# Reading an Antibody Interface on a Bacterial Dehydratase, One Edit at a Time

The target is 3-hydroxylacyl-ACP dehydratase from Myxococcia, possibly just one domain of it. The binder is an antibody Fv with a heavy chain (HC) and a light chain (LC), each numbered sequentially from its first residue.

Target sequence: MTDFPPISVLVPHQEPMVLLDRVLVWTPGRVECAFVVRNGERFVEDGLLAAPLTLEHMAQAVATCVGYEAYLDGRGMRVGMIVAIRKFSAFGSAKAVGDELIVRADRDRGNDVLSHFHCEVRDASELFTSATLTLLHSEGLVQKMSSPD

Starting design: VH: DVQLQESGPSLVKPSQTLSLTCSVTGDPKGVYGVSWIRKFPGNRLEYMGFVITDDLAYYNPSLKSRISITRDTSKNQYYLDLNSVTTEDTATYYCANPSLRYWGQGTLVTVSA VL: DIVLTQSPATLSVTPGNSVSLSCRASQSVRENLHWYQQKSHESPRLLIKYANTRLSGIPSRFSGSGSGTDFTLSINSVETEDFGMYFCQQAHDIPFTFGGGTKLEIK

Folding the sequences together gives this model.
């Protein structure tokens, strides 16, 4: 039904910092994305993805959620910045290279200035991590998240 | 091998800002963020916060708005700023990678008039 | 905040004997409990992650067990190099927290 564009055109991040592989589902205020834990990725140590590091995957899902809305409207990319991690919980141990995970971001509430997103990362149906992230929208200049040199 | 090293002043006066640097070397693939931890006299450890890639930062609420953790990717350096310090901020300060597997040697900071 | 209570505060042992160190959490942290060793004038060293997973290079005499709220670090046949402080740390919920430590010292 829906062929989503590559996440790299939906988020301000530059390779190799794009950590999500593809969009699975999008509706206004909600997105699901997939990724596979790969050896040699930034957040993998000894073949394992540590649970707190999934906060970056969650942040990129939030960016994808708002970026796809702008993409559909033909407007420029929406720029925002995660300004707070309000909650974070880990429900399992680290995930291994080769695991496919689903990250979901749901806008809980917000306005044109500030939005709160409930985020989850799942291994199949099993919850791995959850968080509440706060996005500051920009009405003017918001510095794009920097790429590593 | 990843190596982290703290640097900065060993003595800070009350009400000033404590500023520390964590320099990361030894593994160009390795450290994609830094955690800051401090050890008070009496062996109490406190997790202060972290910054990971894309400048996503978390701060322990016990430090409220006094703390800032930032980075300069061009220098492989990470920074801790703690505002409005008191004698209760006297501690050994460590930087570590996000998994807390690799730690710096620590730097003792004394807050005293 | 999740409080981690370590006991005993000090444990005196003759080298060659075995010991167990306790860490109790004020609420469930599932398996997200890690153990560190800190010797005098050194930084902390991660020994066990996720309650029972020993890091590469850590001697097999160290083992971890437990889940939920009650955790144990076991050292079989303590060696002189093992004396120092031991801390547990939870990474289940922010803020992440450490236990107060157990000092392992020579009897």
């Amino acid at each position: 039904m829906t062929d989503f564009p590559p996440i790299s055109v939906l988020v301000p991040h530059q390779e190799p910092m794009v950590l999500l592989d593809r969009v699975l589902v999008w509706t206004p205020g909600r997105v699901e994305c997939a990724f596979v834990v790969r050896n040699g990725e930034r957040f993998v140590e000894d073949g394992l993805l540590a649970a707190p590091l999934t906060l970056e995957h969650m942040a990129q899902a939030v960016a994808t959620c708002v970026g796809y809305e702008a993409y559909l409207d033909g407007r420029g990319m929406r720029v925002g910045m995660i300004v707070a991690i309000r909650k974070f919980s880990a429900f399992g141990s680290a995930k291994a290279v080769g695991d496919e995970l689903i990250v979901r971001a749901d806008r809980d509430r917000g306005n044109d200035v500030l939005s709160h997103f409930h985020c989850e990362v799942r291994d199949a149906s099993e919850l791995f991590t959850s968080a509440t992230l706060t996005l500051l929208h920009s009405e003017g200049l918001v510095q794009k998240m920097s790429s590593p040199d | 091998d990843v190596q982290l090293q703290e640097s900065g002043p060993s003595l800070v006066k009350p009400s000033q800002t404590l500023s520390l640097t964590c320099s990361v070397t030894g593994d160009p693939k390795g450290v994609y963020g830094v955690s800051w931890i401090r050890k008070f006299p009496g062996n109490r450890l406190e997790y202060m916060g972290f910054v990971i890639t894309d400048d996503l930062a978390y701060y322990n609420p016990s430090l409220k708005s006094r703390i800032s953790i930032t980075r300069d990717t061009s220098k492989n350096q990470y920074y801790l700023d703690l505002n409005s310090v008191t004698t209760e901020d006297t501690a050994t300060y460590y930087c570590a990678n996000p998994s807390l597997r690799y730690w710096g040697q620590g730097t003792l900071v004394t807050v005293s008039a | 905040d999740i409080v981690l209570t370590q006991s005993p505060a000090t444990l005196s042992v003759t080298p060659g004997n075995s010991v167990s160190l306790s860490c109790r959490a004020s609420q469930s942290v599932r398996e997200n409990l890690h153990w560190y060793q800190q010797k005098s004038h050194e930084s902390p060293r991660l020994l066990i992650k996720y309650a029972n997973t020993r890091l590469s290079g850590i001697p097999s005499r160290f083992s971890g067990s437990g889940s939920g709220t009650d955790f144990t670090l076991s050292i079989n046949s303590v060696e002189t190099e093992d004396f120092g402080m031991y801390f547990c740390q939870q990474a289940h919920d922010i803020p992440f927290t450490f236990g107060g430590g157990t000092k392992l010292e020579i009897k």

In the starting model, HC covers a greasy patch of the target. Phe50 and Leu56 of HC rest on the target's Leu55 and Ile85, while Asn97, Ser99 and Arg101 of HC reach its acidic Glu45 and Asp46. LC lines up along a strand edge, with Ile94 against the target's Lys87 and Phe88, and His92 bonded to Ala90.

All structures and binding outcomes here are computed, not measured, so whether any of these designs really binds is unknown. Each mutant is compared with the parent sequence, meaning the best design so far.

## 1. HC p.Asp54Arg

Q: Asp54 sits in CDR-H2, hydrogen-bonded to the target's His13 but close to Glu56, which is also negative. Judge the p.Asp54Arg mutant: does predicted binding to the target drop?

A: No, it is predicted to climb, by a clear margin. Arg54 leaves His13 and leans on the target's Met145 and Asp149, and HC Arg71 forms a salt bridge with Asp149. A likely reason is charge: a negative residue near Glu56 gives way to a positive one near Asp149. The edit joins the parent sequence.

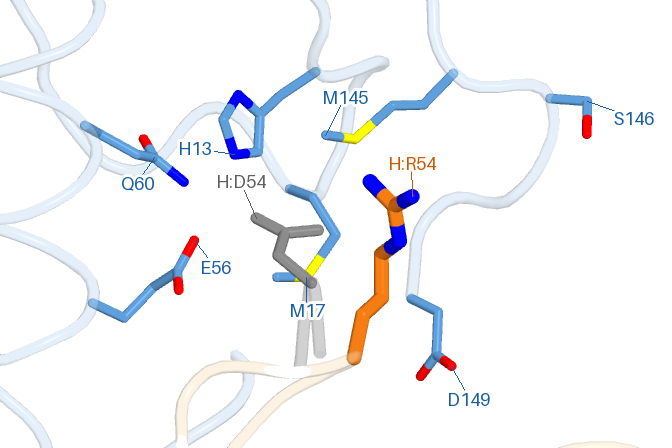
Close-up of HC p.Asp54Arg, with the old side chain gray, the new one orange, and target residues including His13, Glu56, Met145 and Asp149 blue. Only one of the repeated predictions is pictured each time, with dashes for its possible hydrogen bonds; the description keeps to bonds found in a majority of the models.

## 2. HC p.Tyr58Asp

Q: Tyr58, at the edge of CDR-H2, only grazes the target's Ile85. Is p.Tyr58Asp an upgrade over the parent sequence for predicted binding?

A: No, it's a steep predicted downgrade. The model finds no dependable placement for Asp58. The old contact was slight, so it explains little by itself, but a charged side chain is probably a poor neighbor for greasy Ile85. The parent sequence stays.

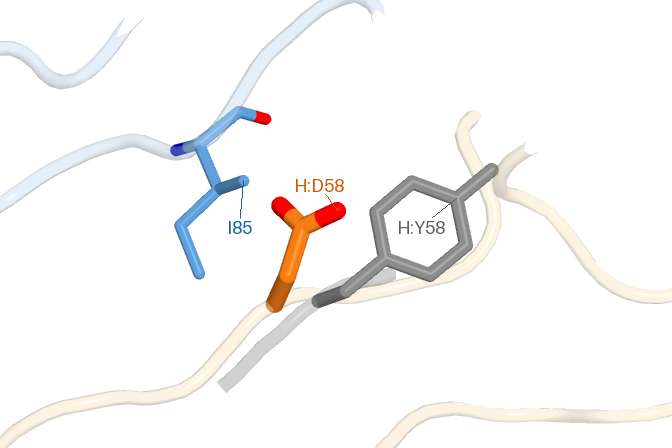
Close-up of HC p.Tyr58Asp beside the target's Ile85.

## 3. HC p.Ser99Arg + LC p.Glu31Asp

Q: Ser99, in CDR-H3, hydrogen-bonds to the target's Glu45. Glu31, in CDR-L1, lightly brushes Phe91 and Gly92. Does p.Ser99Arg + p.Glu31Asp reduce the binder's predicted affinity for the target?

A: Yes, affinity is predicted to fall sharply. Neither new side chain settles into a trustworthy position. Arginine's bulk in place of small Ser99 may be the larger disturbance, though the pair was modelled together and the blame can't be divided. Neither edit is kept.

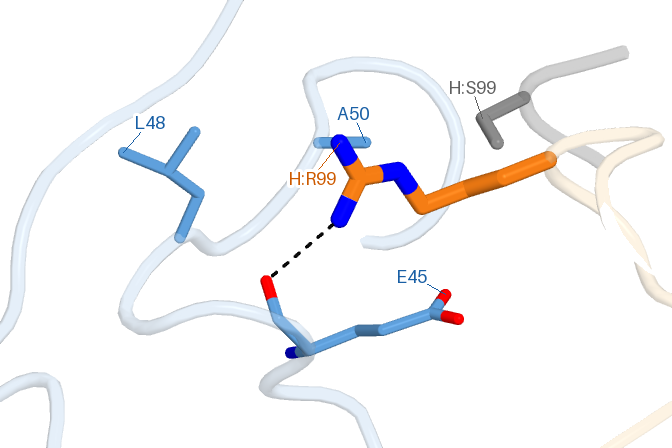
Close-up of HC p.Ser99Arg near the target's Glu45, Leu48 and Ala50.

## 4. HC p.Tyr32Lys

Q: Tyr32, in CDR-H1, lays its ring against the target's Arg42 and Phe43. I'd welcome your opinion on whether p.Tyr32Lys pushes predicted affinity up or down.

A: Down, and a long way, according to the prediction. Lys32 has no reliable pose. The edit trades an aromatic ring for a positive charge in a spot where the target already has Arg42, and that repulsion plausibly hurts. The parent sequence is unchanged.

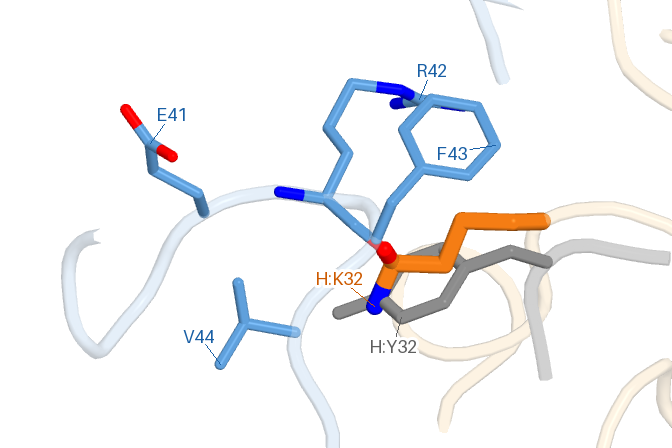
Close-up of HC p.Tyr32Lys near the target's Glu41, Arg42, Phe43 and Val44.

## 5. HC p.Pro28Ser + HC p.Leu56Phe

Q: Pro28, in CDR-H1, has no lasting contact with the target. Leu56, in CDR-H2, nestles against Leu55, Ile82 and Ile85. Judge the p.Pro28Ser + p.Leu56Phe mutant: does predicted binding drop?

A: Yes, the predicted drop is large. The model can't place Ser28 or Phe56 with confidence. Phenylalanine is greasy too, so size may matter more than polarity here, but this mutant alone can't separate the two edits. Both are set aside.

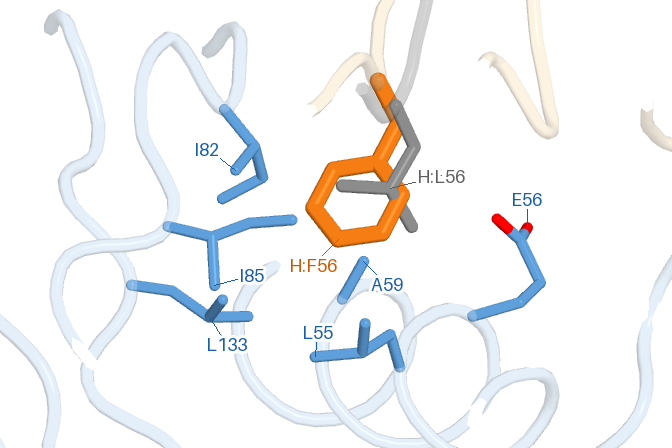
Close-up of HC p.Leu56Phe near the target's Leu55, Glu56, Ile82 and Ile85.

## 6. LC p.Glu31Tyr

Q: Here Glu31 is edited alone; its hold on the target's Phe91 and Gly92 is faint. Is p.Glu31Tyr an upgrade over the parent sequence for predicted binding?

A: No, the prediction calls it a downgrade, though not a collapse. Tyr31 makes no lasting contact with the target, so the larger ring seems to find no surface to use. The parent sequence carries on.

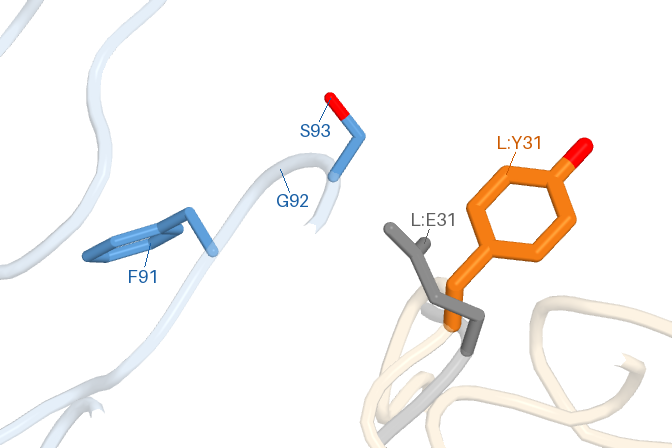
Close-up of LC p.Glu31Tyr near the target's Phe91, Gly92 and Ser93.

## 7. HC p.Leu56Tyr

Q: Back to Leu56 and its greasy neighbors Leu55, Ile82 and Ile85, this time with no second edit. Does p.Leu56Tyr reduce the binder's predicted affinity?

A: Yes, affinity is predicted to decrease severely, and Tyr56 has no well-defined pose. A bulky ring probably fits this spot less well than compact leucine, which would also suit the result for the mutant carrying Phe56. Leucine stays.

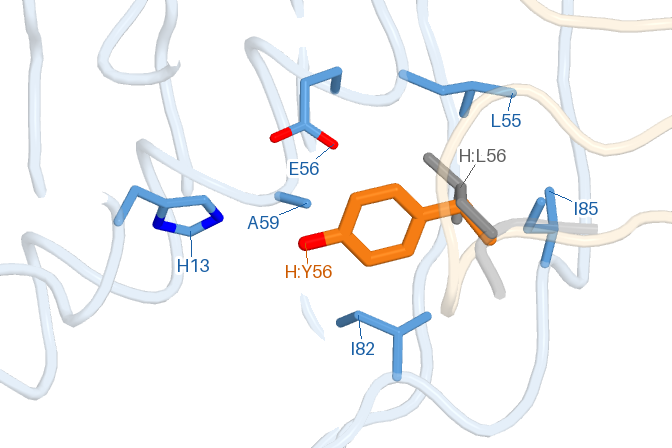
Close-up of HC p.Leu56Tyr near the target's His13, Leu55, Ile82 and Ile85.

## 8. HC p.Phe50Tyr

Q: Phe50, in CDR-H2, presses on the target's Leu55 and Ile85. I'd welcome your opinion on whether p.Phe50Tyr, which adds a single hydroxyl, moves predicted affinity up or down.

A: Down, and heavily, by the model's estimate. Tyr50 can't be positioned with confidence. The likely cost is a polar group placed among greasy side chains. Phenylalanine remains.

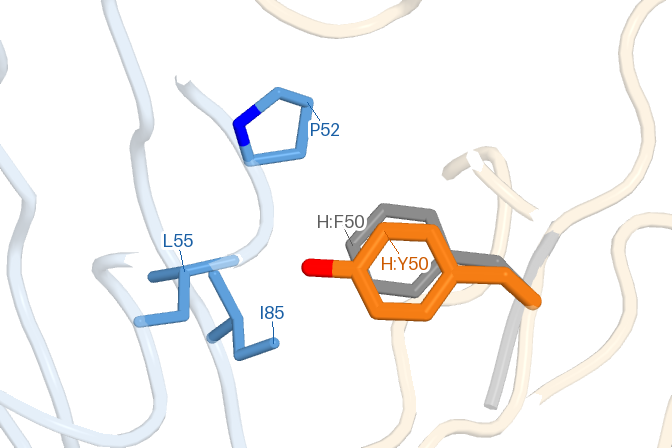
Close-up of HC p.Phe50Tyr, laid onto the earlier design's pose, near the target's Pro52, Leu55 and Ile85.

## 9. LC p.Ile94Val

Q: Ile94, in CDR-L3, rests on the target's Lys87 and Phe88 and pairs backbone to backbone with Phe88. Judge the p.Ile94Val mutant: does predicted binding drop?

A: No, it is predicted to hold steady. Val94 keeps every one of those contacts, as expected from a side chain that is only slightly smaller and just as greasy. Elsewhere, HC Tyr58 gains contact with Ile85 while HC Arg71 loses its salt bridge with Asp149. With no gain, the edit isn't adopted.

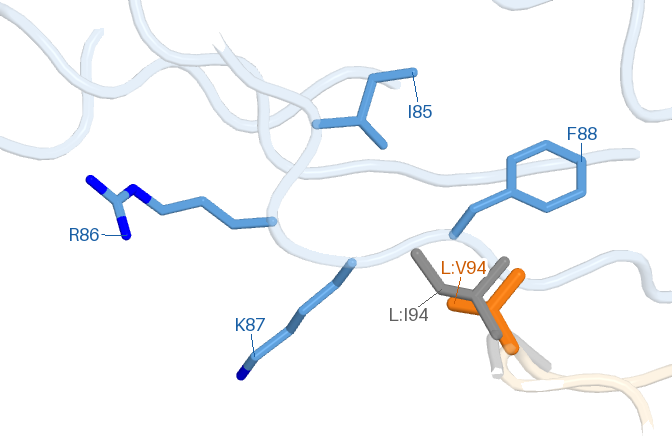
Close-up of LC p.Ile94Val near the target's Ile85, Arg86, Lys87 and Phe88.

## 10. HC p.Tyr32Arg + LC p.Asp93Glu

Q: Tyr32 again touches the target's Arg42 and Phe43, while Asp93, in CDR-L3, hydrogen-bonds to Ser89. Is p.Tyr32Arg + p.Asp93Glu an upgrade for predicted binding?

A: No, it's predicted to be a major downgrade, with both new side chains poorly defined. Arg32 again sets a positive charge near the target's Arg42, a plausible problem, but the share owed to Glu93 is unknown. Neither edit goes forward.

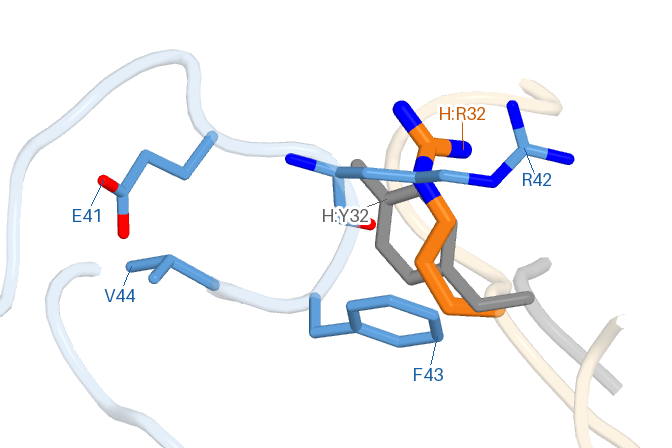
Close-up of HC p.Tyr32Arg near the target's Glu41, Arg42, Phe43 and Val44.

## 11. HC p.Phe50Pro + LC p.Asn32Tyr

Q: Phe50 covers the target's Leu55 and Ile85. Asn32, in CDR-L1, uses its side chain to hydrogen-bond the backbone of Ala90. Does p.Phe50Pro + p.Asn32Tyr reduce predicted affinity?

A: Yes, affinity is predicted to fall drastically, and neither replacement has a convincing pose. Proline is much smaller than phenylalanine and may leave the greasy patch poorly covered. Tyr32 in LC could contribute as well; the mutant doesn't tell them apart. The parent sequence holds.

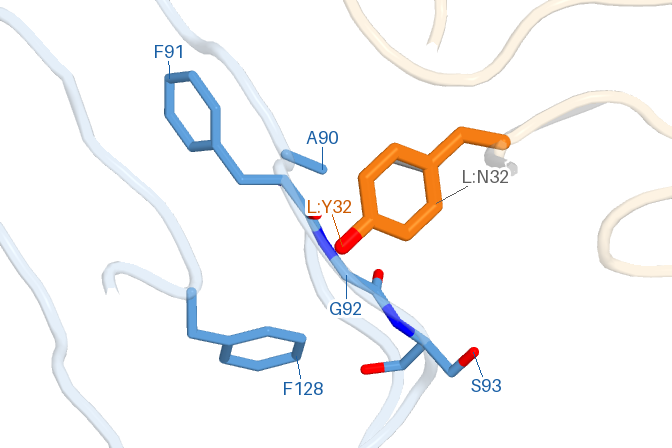
Close-up of LC p.Asn32Tyr, laid onto the earlier design's pose, near the target's Ala90, Phe91, Gly92 and Ser93.

## 12. HC p.Asp55Phe

Q: Asp55, in CDR-H2, skims the target's Met81 and Ile82. I'd welcome your opinion on whether p.Asp55Phe sends predicted affinity up or down.

A: Down, by a wide margin in the prediction. Yet Phe55 grazes His13, Met81, Ile82 and Pro148, and nearby HC Ile52 and Leu56 pick up contacts with Phe43 and Glu56. These contacts don't explain the loss. Asp55 stays.

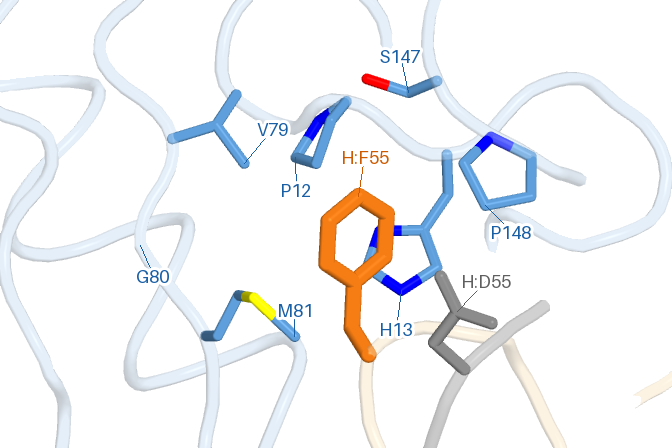
Close-up of HC p.Asp55Phe, with the old binder laid onto the new pose, near the target's His13, Met81 and Pro148.

## 13. LC p.Tyr50Met

Q: Tyr50, in CDR-L2, sits against the target's Ser93 and Ala94. Judge the p.Tyr50Met mutant: does predicted binding drop?

A: No, it is predicted to rise clearly. Met50 shifts to Gly92 and Ser93. Across the interface, HC Tyr102 gains a hydrogen bond to Asp46 as HC Ser99 loses its bond to Glu45. Methionine's slim, flexible chain may suit this small-residue surface better than a rigid ring. The edit enters the parent sequence, alongside Arg54 in HC.

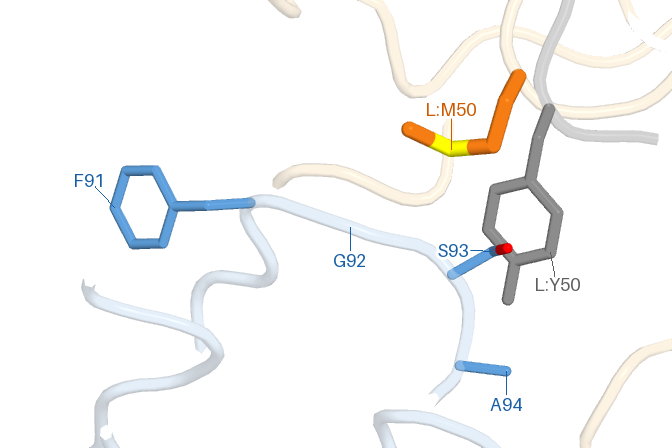
Close-up of LC p.Tyr50Met near the target's Phe91, Gly92, Ser93 and Ala94.

## 14. HC p.Gly33Val + HC p.Pro98Ile

Q: Gly33, in CDR-H1, has no steady target contact, and Pro98, in CDR-H3, rests on Leu53. Is p.Gly33Val + p.Pro98Ile an upgrade for predicted binding?

A: Yes, it's a clear predicted upgrade. Val33 meets the target's Phe43 and Leu53, and its backbone bonds to Glu45. Ile98 covers Pro52 and Leu53. HC Tyr32 moves off Arg42 and Phe43 to reach Glu45 and Asp46. Added greasy surface is the probable benefit, shared between two edits that weren't tested apart. Both are carried forward.

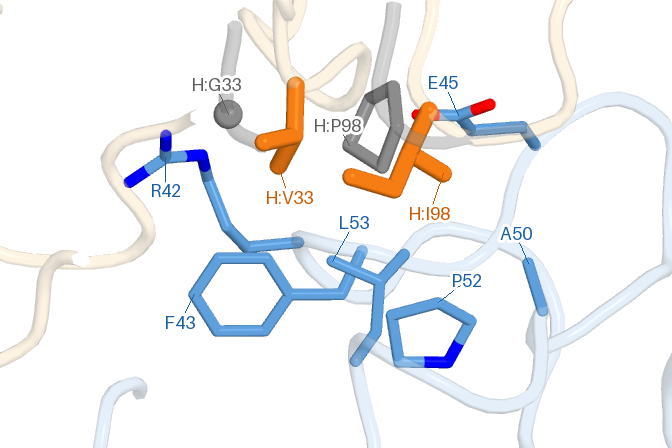
Close-up of HC p.Gly33Val and p.Pro98Ile near the target's Phe43, Glu45, Pro52 and Leu53.

## 15. HC p.Val33Gln

Q: Val33 now touches the target's Phe43 and Leu53, with its backbone bonded to Glu45. Does p.Val33Gln reduce predicted affinity?

A: No, affinity is predicted to stay about level. Gln33 keeps all of those contacts and adds a hydrogen bond to Arg42. That gain may be offset by the cost of burying a more polar side chain. Val33 is retained.

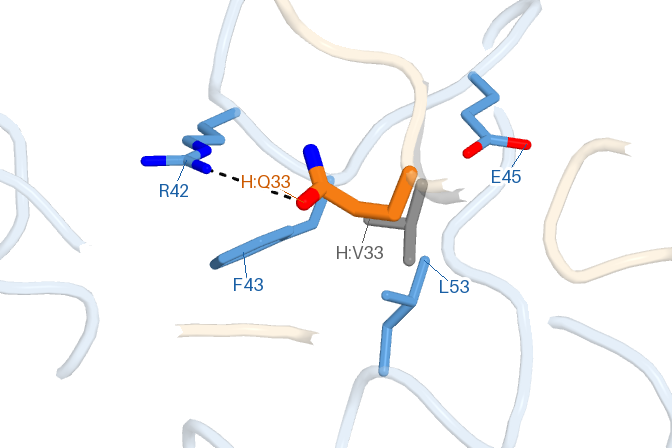
Close-up of HC p.Val33Gln near the target's Arg42, Phe43, Glu45 and Leu53.

## What this target wants from a binder

The best design overall is the parent sequence after p.Gly33Val + p.Pro98Ile, which also carries p.Asp54Arg in HC and p.Tyr50Met in LC. Its binding is predicted to be far better than the starting design's.

Final design: VH: DVQLQESGPSLVKPSQTLSLTCSVTGDPKGVYVVSWIRKFPGNRLEYMGFVITRDLAYYNPSLKSRISITRDTSKNQYYLDLNSVTTEDTATYYCANISLRYWGQGTLVTVSA VL: DIVLTQSPATLSVTPGNSVSLSCRASQSVRENLHWYQQKSHESPRLLIKMANTRLSGIPSRFSGSGSGTDFTLSINSVETEDFGMYFCQQAHDIPFTFGGGTKLEIK

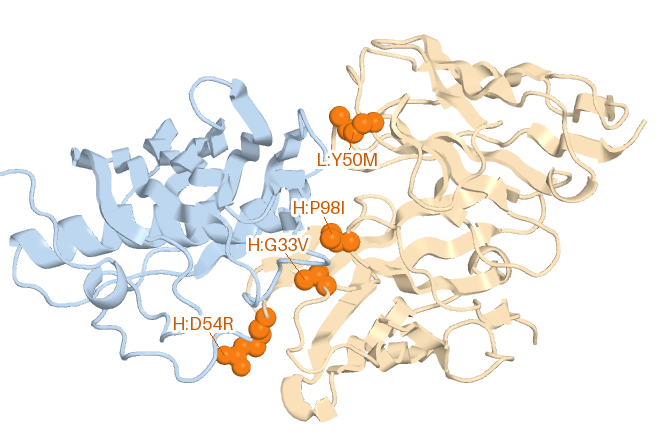
The whole final complex, with the target pale blue, the binder pale orange and the side chains that differ from the start shown as orange spheres.

The predictions favor a greasy HC center that fits closely. Phe50 and Leu56 cover the target's Leu55 and its neighbors; a hydroxyl at 50 or a larger ring at 56 is best avoided. Val33 and Ile98 extend that cover over Leu53, although their separate value is unknown, and glutamine does about as well at 33.

Around this center, charge and polarity matter. HC position 32 favors tyrosine, and positive side chains near the target's Arg42 look unwise. HC position 54 favors arginine over aspartate, though Arg54 has no listed target contact in the final model, so its lasting role is uncertain. HC Asn97 and Tyr102 serve the acidic pair Glu45 and Asp46 with hydrogen bonds. Asp55 and Tyr58 are best left alone, even though their contacts are slight.

On LC, the predictions favor a slim methionine at 50 and a compact greasy residue at 94, either isoleucine or valine. Asn32, His92 and Asp93 supply hydrogen bonds along the target's Ser89 and Ala90 and are sensible to keep, though 32 and 93 were only changed alongside HC edits and His92 was never changed. Tyrosine at 31 is best avoided.